# Nanobody replacements against a Chthonomonadetes dioxygenase ferredoxin subunit

This site on the ferredoxin subunit of a Chthonomonadetes bifunctional 3-phenylpropionate/cinnamic acid dioxygenase posed a mixed chemical problem. Aromatic side chains on its strands lay among loops carrying both acidic and basic groups, so a binder had to cover greasy surface while accommodating charges of either sign.

Target sequence: MRKRYHEVARVGDVPPGTGIPIALPGDPECVLYCTEAGEHFASTALCPHQNERLDRGRLEGCEVVCRRHHLRFDLRTGDCTNAGGYWLRTLDVKVEGGSILVGVWEDD

Starting nanobody (VHH): QVQLQESGGGLVQAGGSLRLSCAASGRTFSRYVMGWFRQAPGKEREFVATVNGNGGSTVYADFVKGRFTLSRDNAKNMVYLQMNSLKPEDTAVYYCGATDQQRGILKAENYDYWGQGTQVTVSS

Predicted starting complex, target first:
């Protein structure tokens, strides 16, 4: 597999402590997060439990908290930290020259 | 669409070690949770360990914690199960499984792709 990066936003477009919806090839519903510390993360948009949108949730440190049943996901790993058997798919994010880029895996 | 092939099984004395490998072929390895399950004769497949598609965390069944270590190498499309301090009770066919589901990942019925299994036999 190889990873291709796509610009989805510019630095400053995501208010700290929030997430905004973004779209990527093969993943039309994703969220770009900015933590209060200024770190950027990305995930698919739907909470695995009952499909509540995670851009409507809260950020607490590097975790997103789903607003419906308060499942917590570590945005660094995708682990559900307060219930077993769930995971959130995350995507790699990097910042270059004022652009926020998200990596999409493609097969060779 | 994903094909899985286990290797590394065999006969080992109690207290010994084995390393199982699972080679994956097919599309989008990084989208899959990879898991090891085992099946002794007359029993259902039981959960051993999983690692999510992001590669960031592993979950282990209580009966293997501290003895087994699961890892994945997305560049090589490989999953490894290091099994230490093996006991006769660990004797089973070990299966590598893959799922792209984001829930129920500890349940064998939610895995869509399986290898053929590799036998592990631990003698007293």
């Amino acid at each position: 597999m190889r990873k291709r990066y796509h610009e989805v936003a510019r630095v400053g477009d995501v208010p700290p402590g929030t997430g905004i919806p973004i779209a990527l090839p093969g993943d039309p519903e994703c969220v770009l997060y900015c933590t209060e510390a200024g770190e950027h993360f990305a995930s698919t948009a739907l909470c695995p439990h009952q499909n509540e949108r995670l851009d409507r949730g809260r950020l607490e440190g590097c975790e997103v908290v789903c607003r419906r049943h308060h499942l917590r996901f570590d945005l660094r790993t995708g682990d559900c930290t307060n219930a077993g058997g769930y995971w959130l798919r995350t995507l790699d994010v990097k910042v270059e020259g004022g652009s926020i880029l998200v990596g999409v895996w493609e097969d060779d | 669409q994903v094909q899985l092939q286990e290797s590394g099984g065999g006969l080992v004395q109690a207290g010994g070690s084995l390393r199982l490998s699972c080679a994956a072929s097919g599309r989008t390895f990084s989208r899959y949770v990879m898991g090891w399950f085992r099946q002794a004769p007359g029993k259902e497949r039981e959960f051993v360990a999983t690692v999510n598609g992001n590669g960031g965390s592993t979950v282990y069944a209580d009966f293997v914690k501290g003895r087994f270590t699961l890892s994945r190498d997305n560049a090589k499309n490989m999953v490894y199960l290091q099994m230490n301090s093996l006991k006769p009770e660990d004797t089973a066919v070990y299966y590598c499984g893959a799922t792209d589901q984001q829930r129920g990942i500890l349940k064998a019925e939610n895995y869509d792709y399986w290898g053929q299994g590799t036998q592990v036999t631990v003698s007293s």

All structures and binding effects were predicted computationally, and none was measured. Numbering runs sequentially along each chain rather than by an antibody scheme. Each variant carried one replacement in the nanobody and was compared with the working design, the best one up to that point.

## Tryptophan in place of Arg103

This CDR3 replacement was expected to hurt binding severely. Arginine had rested against the target's Tyr86 and hydrogen-bonded to the backbone of its His49. The variant could not be placed reliably on the target, perhaps because the broad, rigid indole did not fit where a flexible chain had.

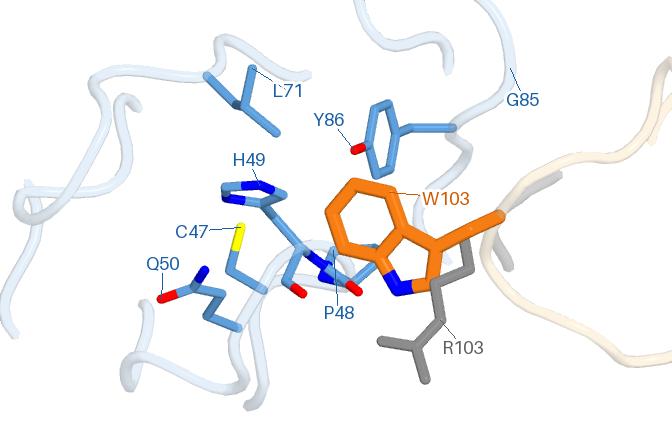
Tryptophan in place of Arg103, laid onto the earlier pose near target His49 and Tyr86, with the old side chain gray, the new one orange and target residues blue. These views use one predicted model apiece and draw its polar contacts as dashes; a bond that most other predictions lack is treated as absent in the text.

## Serine in place of Gly56

Serine at this CDR2 position was expected to hurt. Glycine had only grazed the target's Thr77, whereas serine hydrogen-bonded to its backbone. However, the nanobody's Asn54 lost contact with target Trp87 and two backbone hydrogen bonds, so the new bond may have come with an unfavorable loop shift.

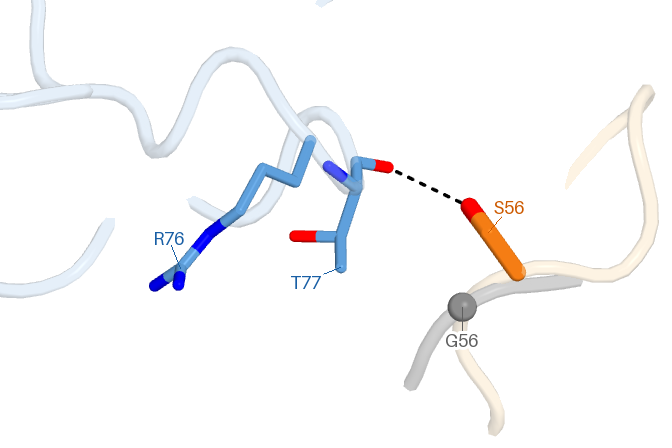
Serine in place of Gly56, beside target Arg76 and Thr77.

## Glutamate in place of Gln101

Adding this charge to CDR3 left predicted binding about the same. Both residues hydrogen-bonded to the target's Trp87 through their own backbone, which probably made the side chain's identity unimportant here.

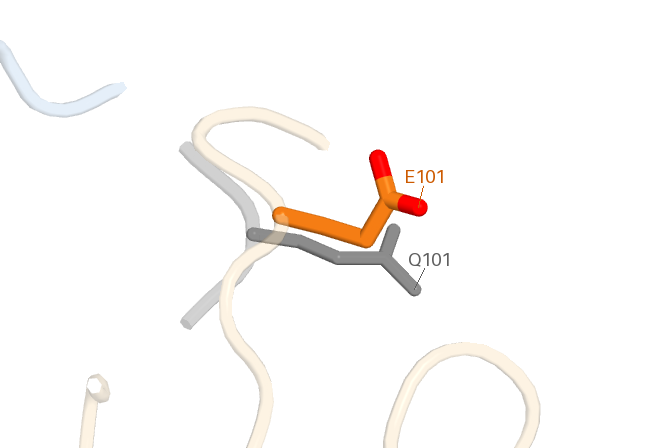
Glutamate in place of Gln101, with no target residue close enough to be drawn.

## Methionine in place of Gly53

A large loss was expected from methionine in this CDR2 position. Glycine had lightly brushed the target's Trp87, and the variant gave no dependable complex. A flexible hydrophobic chain apparently did not suit the spot, though no contacts were available to show why.

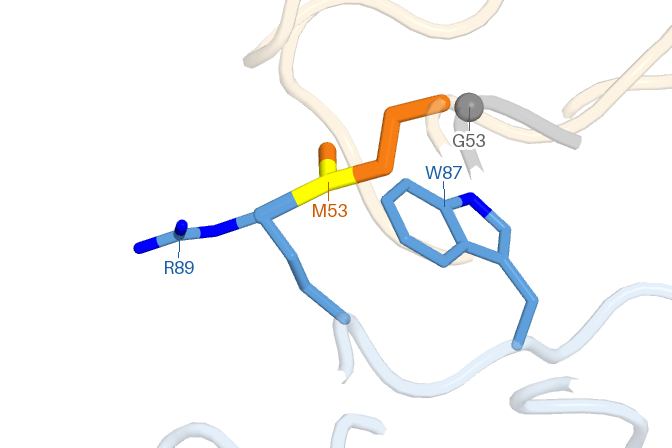
Methionine in place of Gly53, near target Trp87 and Arg89.

## Aspartate in place of Arg27

Reversing this CDR1 charge was expected to make little difference. Arginine had leaned on the target's Asp107, while aspartate made no lasting contact, and neighboring Thr28 of the nanobody lost its backbone bond to Asp107. This edge of the interface seemed to contribute little.

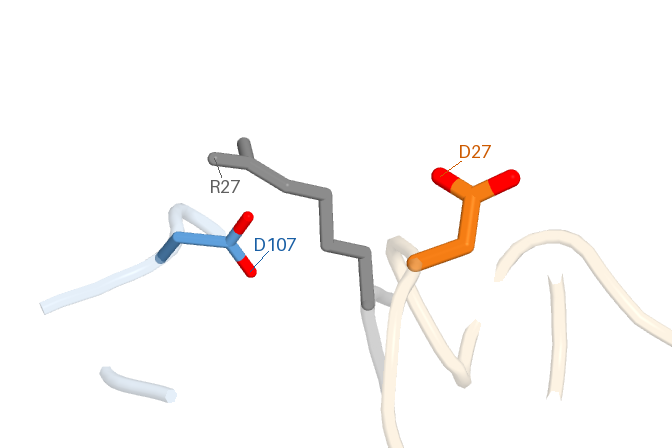
Aspartate in place of Arg27, near target Asp107.

## Lysine in place of Gly53

Lysine here was expected to hurt badly. As with methionine, glycine's faint contact with the target's Trp87 gave way to an unreliable pose. Repulsion from the target's nearby Arg89 may have contributed, but could not account for the methionine result.

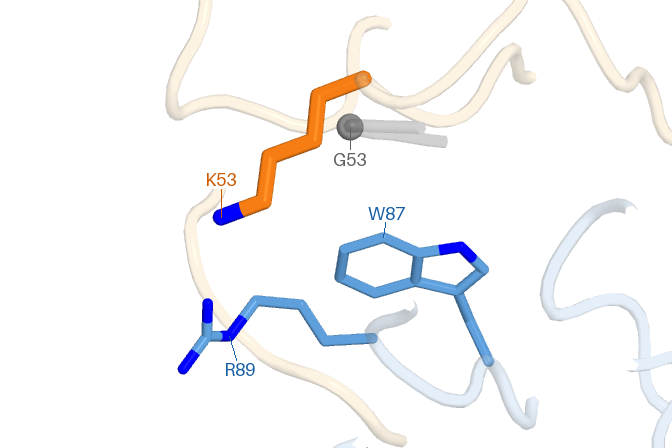
Lysine in place of Gly53, near target Trp87 and Arg89.

## Asparagine in place of Ile105

This polar replacement in CDR3 was predicted to be roughly neutral. Isoleucine had lain against the target's Gly85 and Trp87, and asparagine kept only the latter contact. The nanobody's Asn54 lost the same contacts as in the Gly56 variant, suggesting that their loss alone was not decisive.

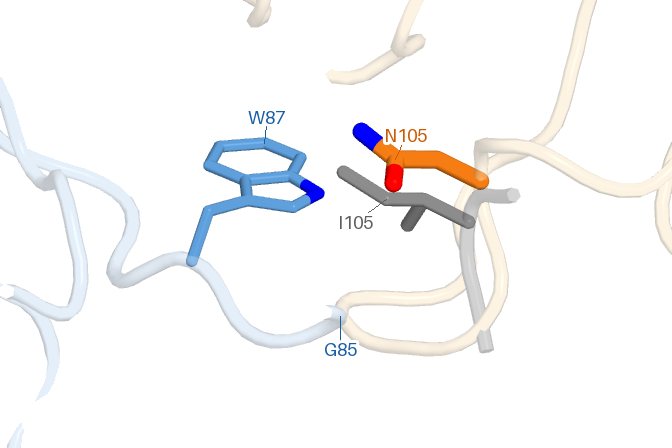
Asparagine in place of Ile105, beside target Gly85 and Trp87.

## Arginine in place of Ser57

The model expected this CDR2 replacement to hurt. Serine had hydrogen-bonded to the target's Asp79; arginine formed a salt bridge with it and also touched target Thr77 and Trp87. These contacts did not explain the decline, although confining and desolvating a long charged chain can cost more than a salt bridge returns.

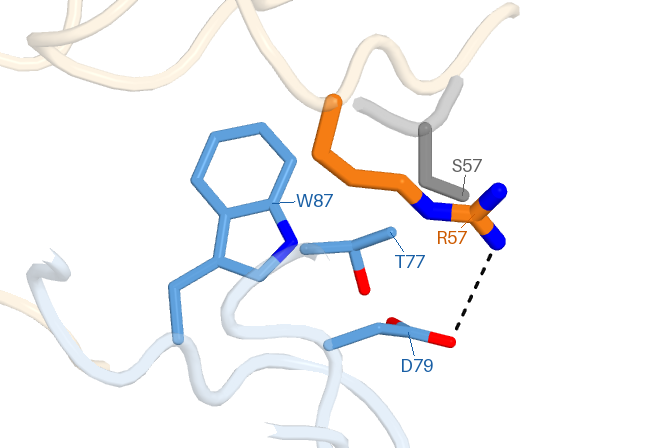
Arginine in place of Ser57, among target Thr77, Asp79 and Trp87.

## Tryptophan in place of Gly53

Tryptophan in this CDR2 position was expected to help, and the variant became the working design. Where glycine had hardly met the target, the indole lay against its Trp87, Leu88 and Arg89. The nanobody's Thr50, Ser57 and Val59 also reached Trp87, while its Asn54 again lost contacts. A flat aromatic face plausibly complemented the target's ring and arginine in a way that methionine and lysine could not.

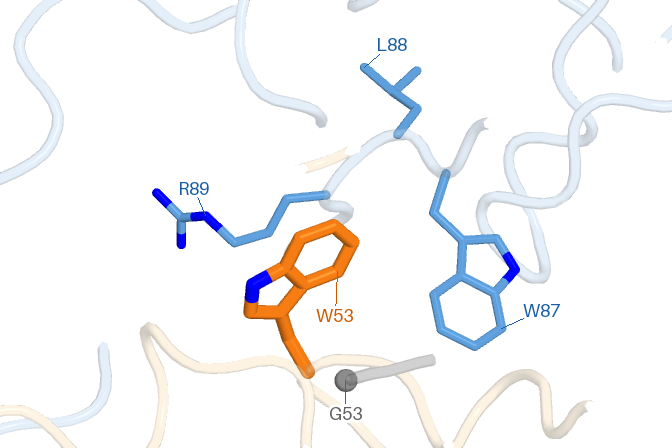
Tryptophan in place of Gly53, against target Trp87, Leu88 and Arg89.

## Phenylalanine in place of Asn52

An aromatic ring at the neighboring CDR2 position was expected to hurt greatly. Phenylalanine kept asparagine's contact with the target's Trp87 but could not reproduce its hydrogen bond to the backbone of target Thr77. The nanobody's Val33 and Thr50 also came away from Trp87, suggesting that the ring disturbed the surrounding fit.

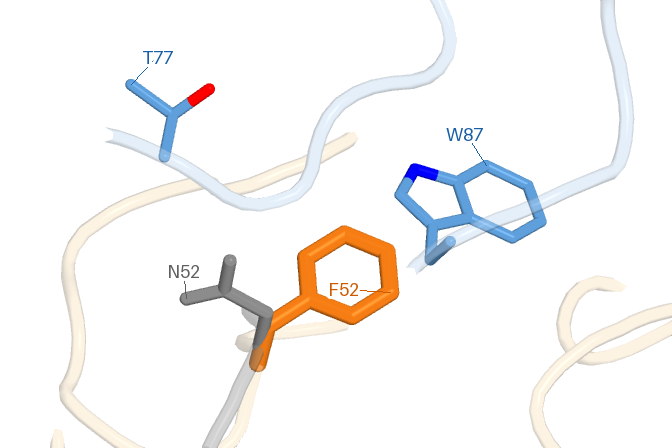
Phenylalanine in place of Asn52, near target Thr77 and Trp87.

## Lysine in place of Ser30

Predicted binding fell sharply with this CDR1 replacement. Serine had nestled against the target's Met1 and Trp105, but the lysine variant had no trustworthy pose. Its length, or its positive charge near the target's basic N-terminal residues, may have been responsible.

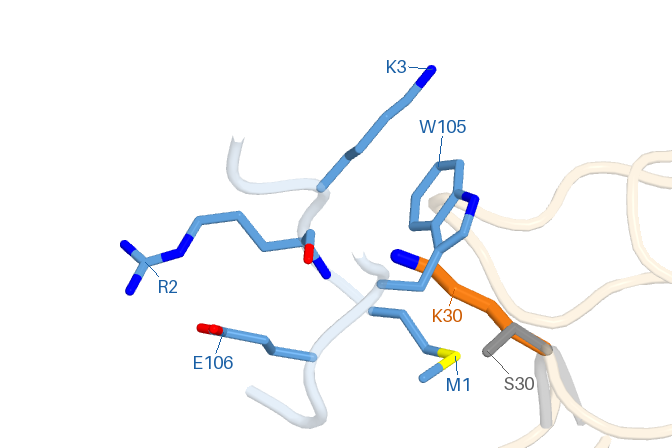
Lysine in place of Ser30, laid onto the earlier pose near target Met1, Arg2, Lys3 and Trp105.

## Aspartate in place of Ser30

Aspartate at the same position was expected to help and was carried forward alongside Trp53. It touched the target's Met1 and Trp105 just as serine had, so direct contacts did not explain the gain. Given the lysine result, attraction to nearby positive groups on the target was a reasonable inference.

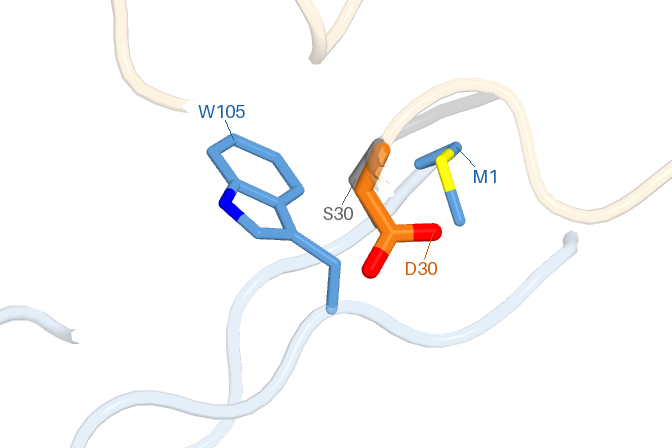
Aspartate in place of Ser30, beside target Met1 and Trp105.

## Tryptophan in place of Gly56

No real change was expected from this CDR2 replacement. Tryptophan extended glycine's glancing contact with the target's Thr77 to cover its Arg76 and Asp92 as well. That extra surface may merely have offset a cost of giving up glycine, which would also fit the decline with serine.

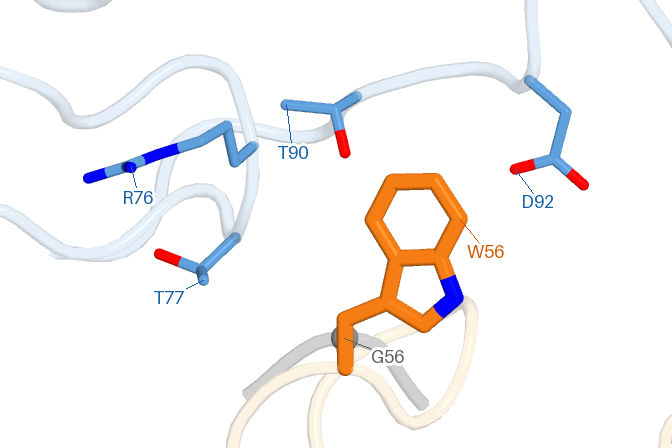
Tryptophan in place of Gly56, against target Arg76, Thr77 and Asp92.

## Proline in place of Trp53

This replacement was expected to hurt heavily. Proline still touched the target's Trp87 but no longer reached its Leu88 or Arg89. The loss supported a role for the broad indole face, though proline's restricted backbone could also have strained CDR2.

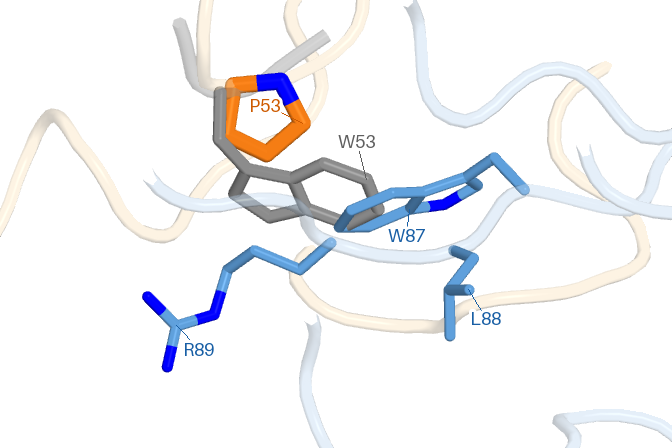
Proline in place of Trp53, near target Trp87, Leu88 and Arg89.

## Tryptophan in place of Phe29

Enlarging this CDR1 ring was expected to hurt. Both residues touched the target's Met1, but the nanobody's framework Asn74 traded a backbone hydrogen bond with Met1 for simple packing. Phenylalanine here often supports the CDR1 fold, so the larger ring may have shifted the loop.

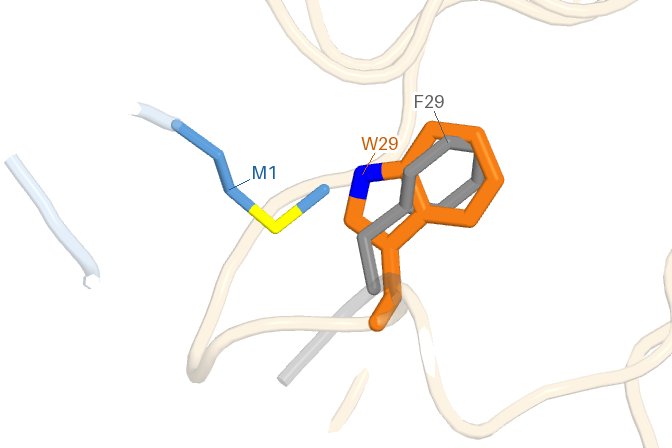
Tryptophan in place of Phe29, beside target Met1.

## Asparagine in place of Asp30

Removing the negative charge from this CDR1 position lowered predicted binding. Asparagine, almost the same shape as aspartate, kept the contacts with the target's Met1 and Trp105. Together with the serine and lysine results, this pointed to charge as the useful property.

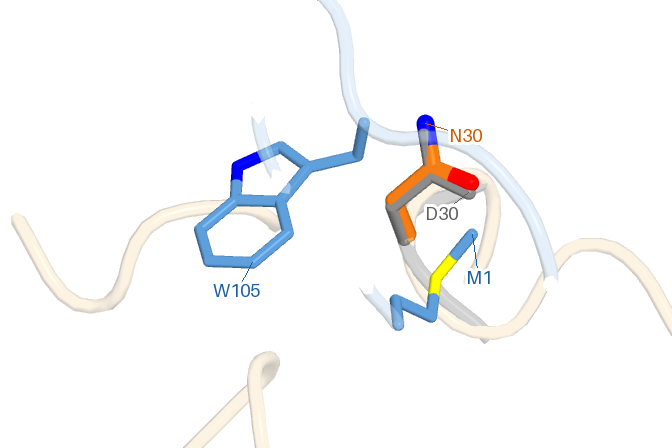
Asparagine in place of Asp30, beside target Met1 and Trp105.

## Asparagine in place of Arg103

A steep loss was expected from shortening this CDR3 side chain. Asparagine still touched the target's Tyr86 but lacked arginine's hydrogen bond to the backbone of target His49. A new salt bridge between the nanobody's Asp30 and the target's Arg89 did not compensate.

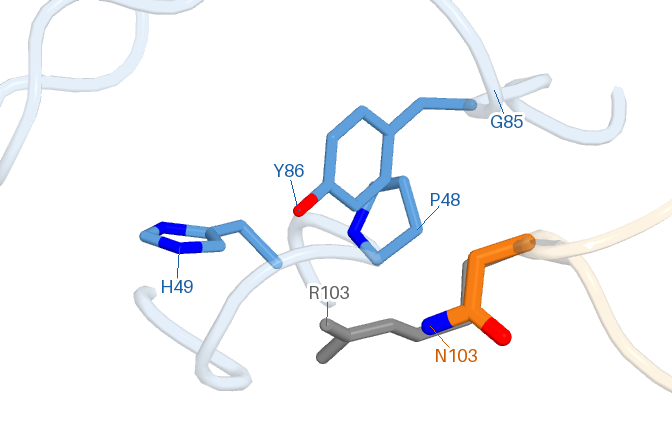
Asparagine in place of Arg103, near target His49 and Tyr86.

## Phenylalanine in place of Arg103

Phenylalanine here was expected to neither help nor hurt appreciably. It too rested on the target's Tyr86 without bonding to its His49, so neither that bond nor a positive charge seemed essential. Size offered one explanation: arginine and phenylalanine might both cover the tyrosine adequately, with asparagine too small and tryptophan too bulky.

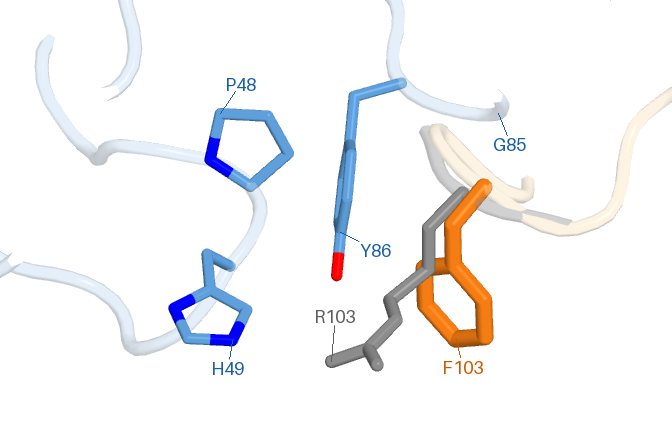
Phenylalanine in place of Arg103, near target His49 and Tyr86.

## Glycine in place of Gln102

Removing this CDR3 side chain was expected to help, and the replacement was kept. Glycine gave up glutamine's contact with the target's Pro48 and its side-chain bond to the backbone of target Trp87, but retained the backbone-to-backbone bond with Trp87. The nanobody's Ile105 gained a backbone bond to target Gly85, and its Asp30 formed a salt bridge with target Arg89. Glycine may have let the loop settle better along the strand.

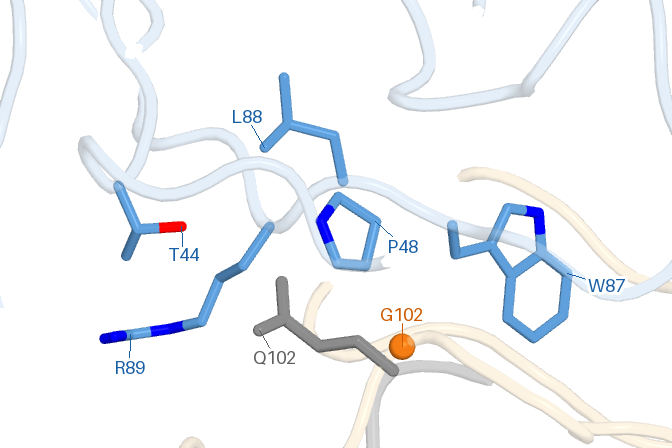
Glycine in place of Gln102, near target Pro48, Trp87 and Arg89.

## The resulting design

The best design combined aspartate in place of Ser30, tryptophan in place of Gly53 and glycine in place of Gln102. It was expected to bind far better than the starting nanobody, and its interface was modelled with confidence.

Final sequence: QVQLQESGGGLVQAGGSLRLSCAASGRTFDRYVMGWFRQAPGKEREFVATVNWNGGSTVYADFVKGRFTLSRDNAKNMVYLQMNSLKPEDTAVYYCGATDQGRGILKAENYDYWGQGTQVTVSS

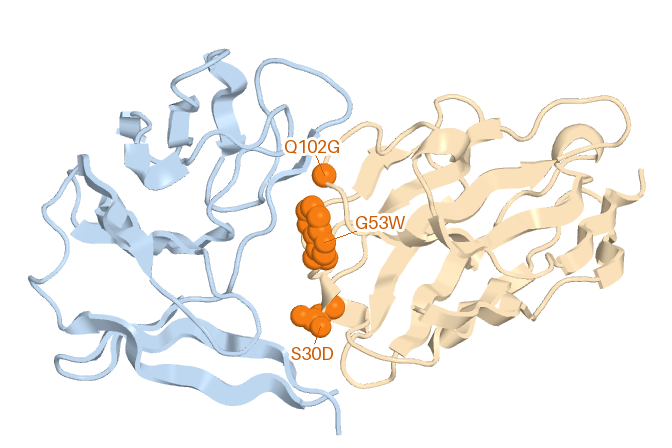
The whole final complex, with the target pale blue, the nanobody pale orange and the side chains that differ from the start as orange spheres.

## What the predictions favored

The modelled interface centered on the target's Trp87, surrounded by the nanobody's Val33, Thr50, Asn52, Trp53, Ser57, Val59 and Ile105. In CDR2, the predictions favored a broad aromatic face at 53, reaching target Leu88 and Arg89, with small hydrogen-bonding side chains at 52 and 57 for target Thr77 and Asp79.

In CDR3, they favored glycine over glutamine at 102, within a stretch that paired backbones with target Gly85 and Trp87, and arginine or phenylalanine at 103 against target Tyr86. In CDR1, they favored a short acidic side chain at 30, near target Met1, Trp105 and Arg89. Nanobody positions 27, 101 and 105 tolerated the replacements tried.

The predictions argued most strongly against lysine at 30, phenylalanine at 52, methionine, lysine or proline at 53, and tryptophan or asparagine at 103. They also disfavored tryptophan at 29, losing the charge at 30, serine at 56 and arginine at 57. An added hydrogen bond, salt bridge or patch of contact was not by itself enough to improve predicted binding.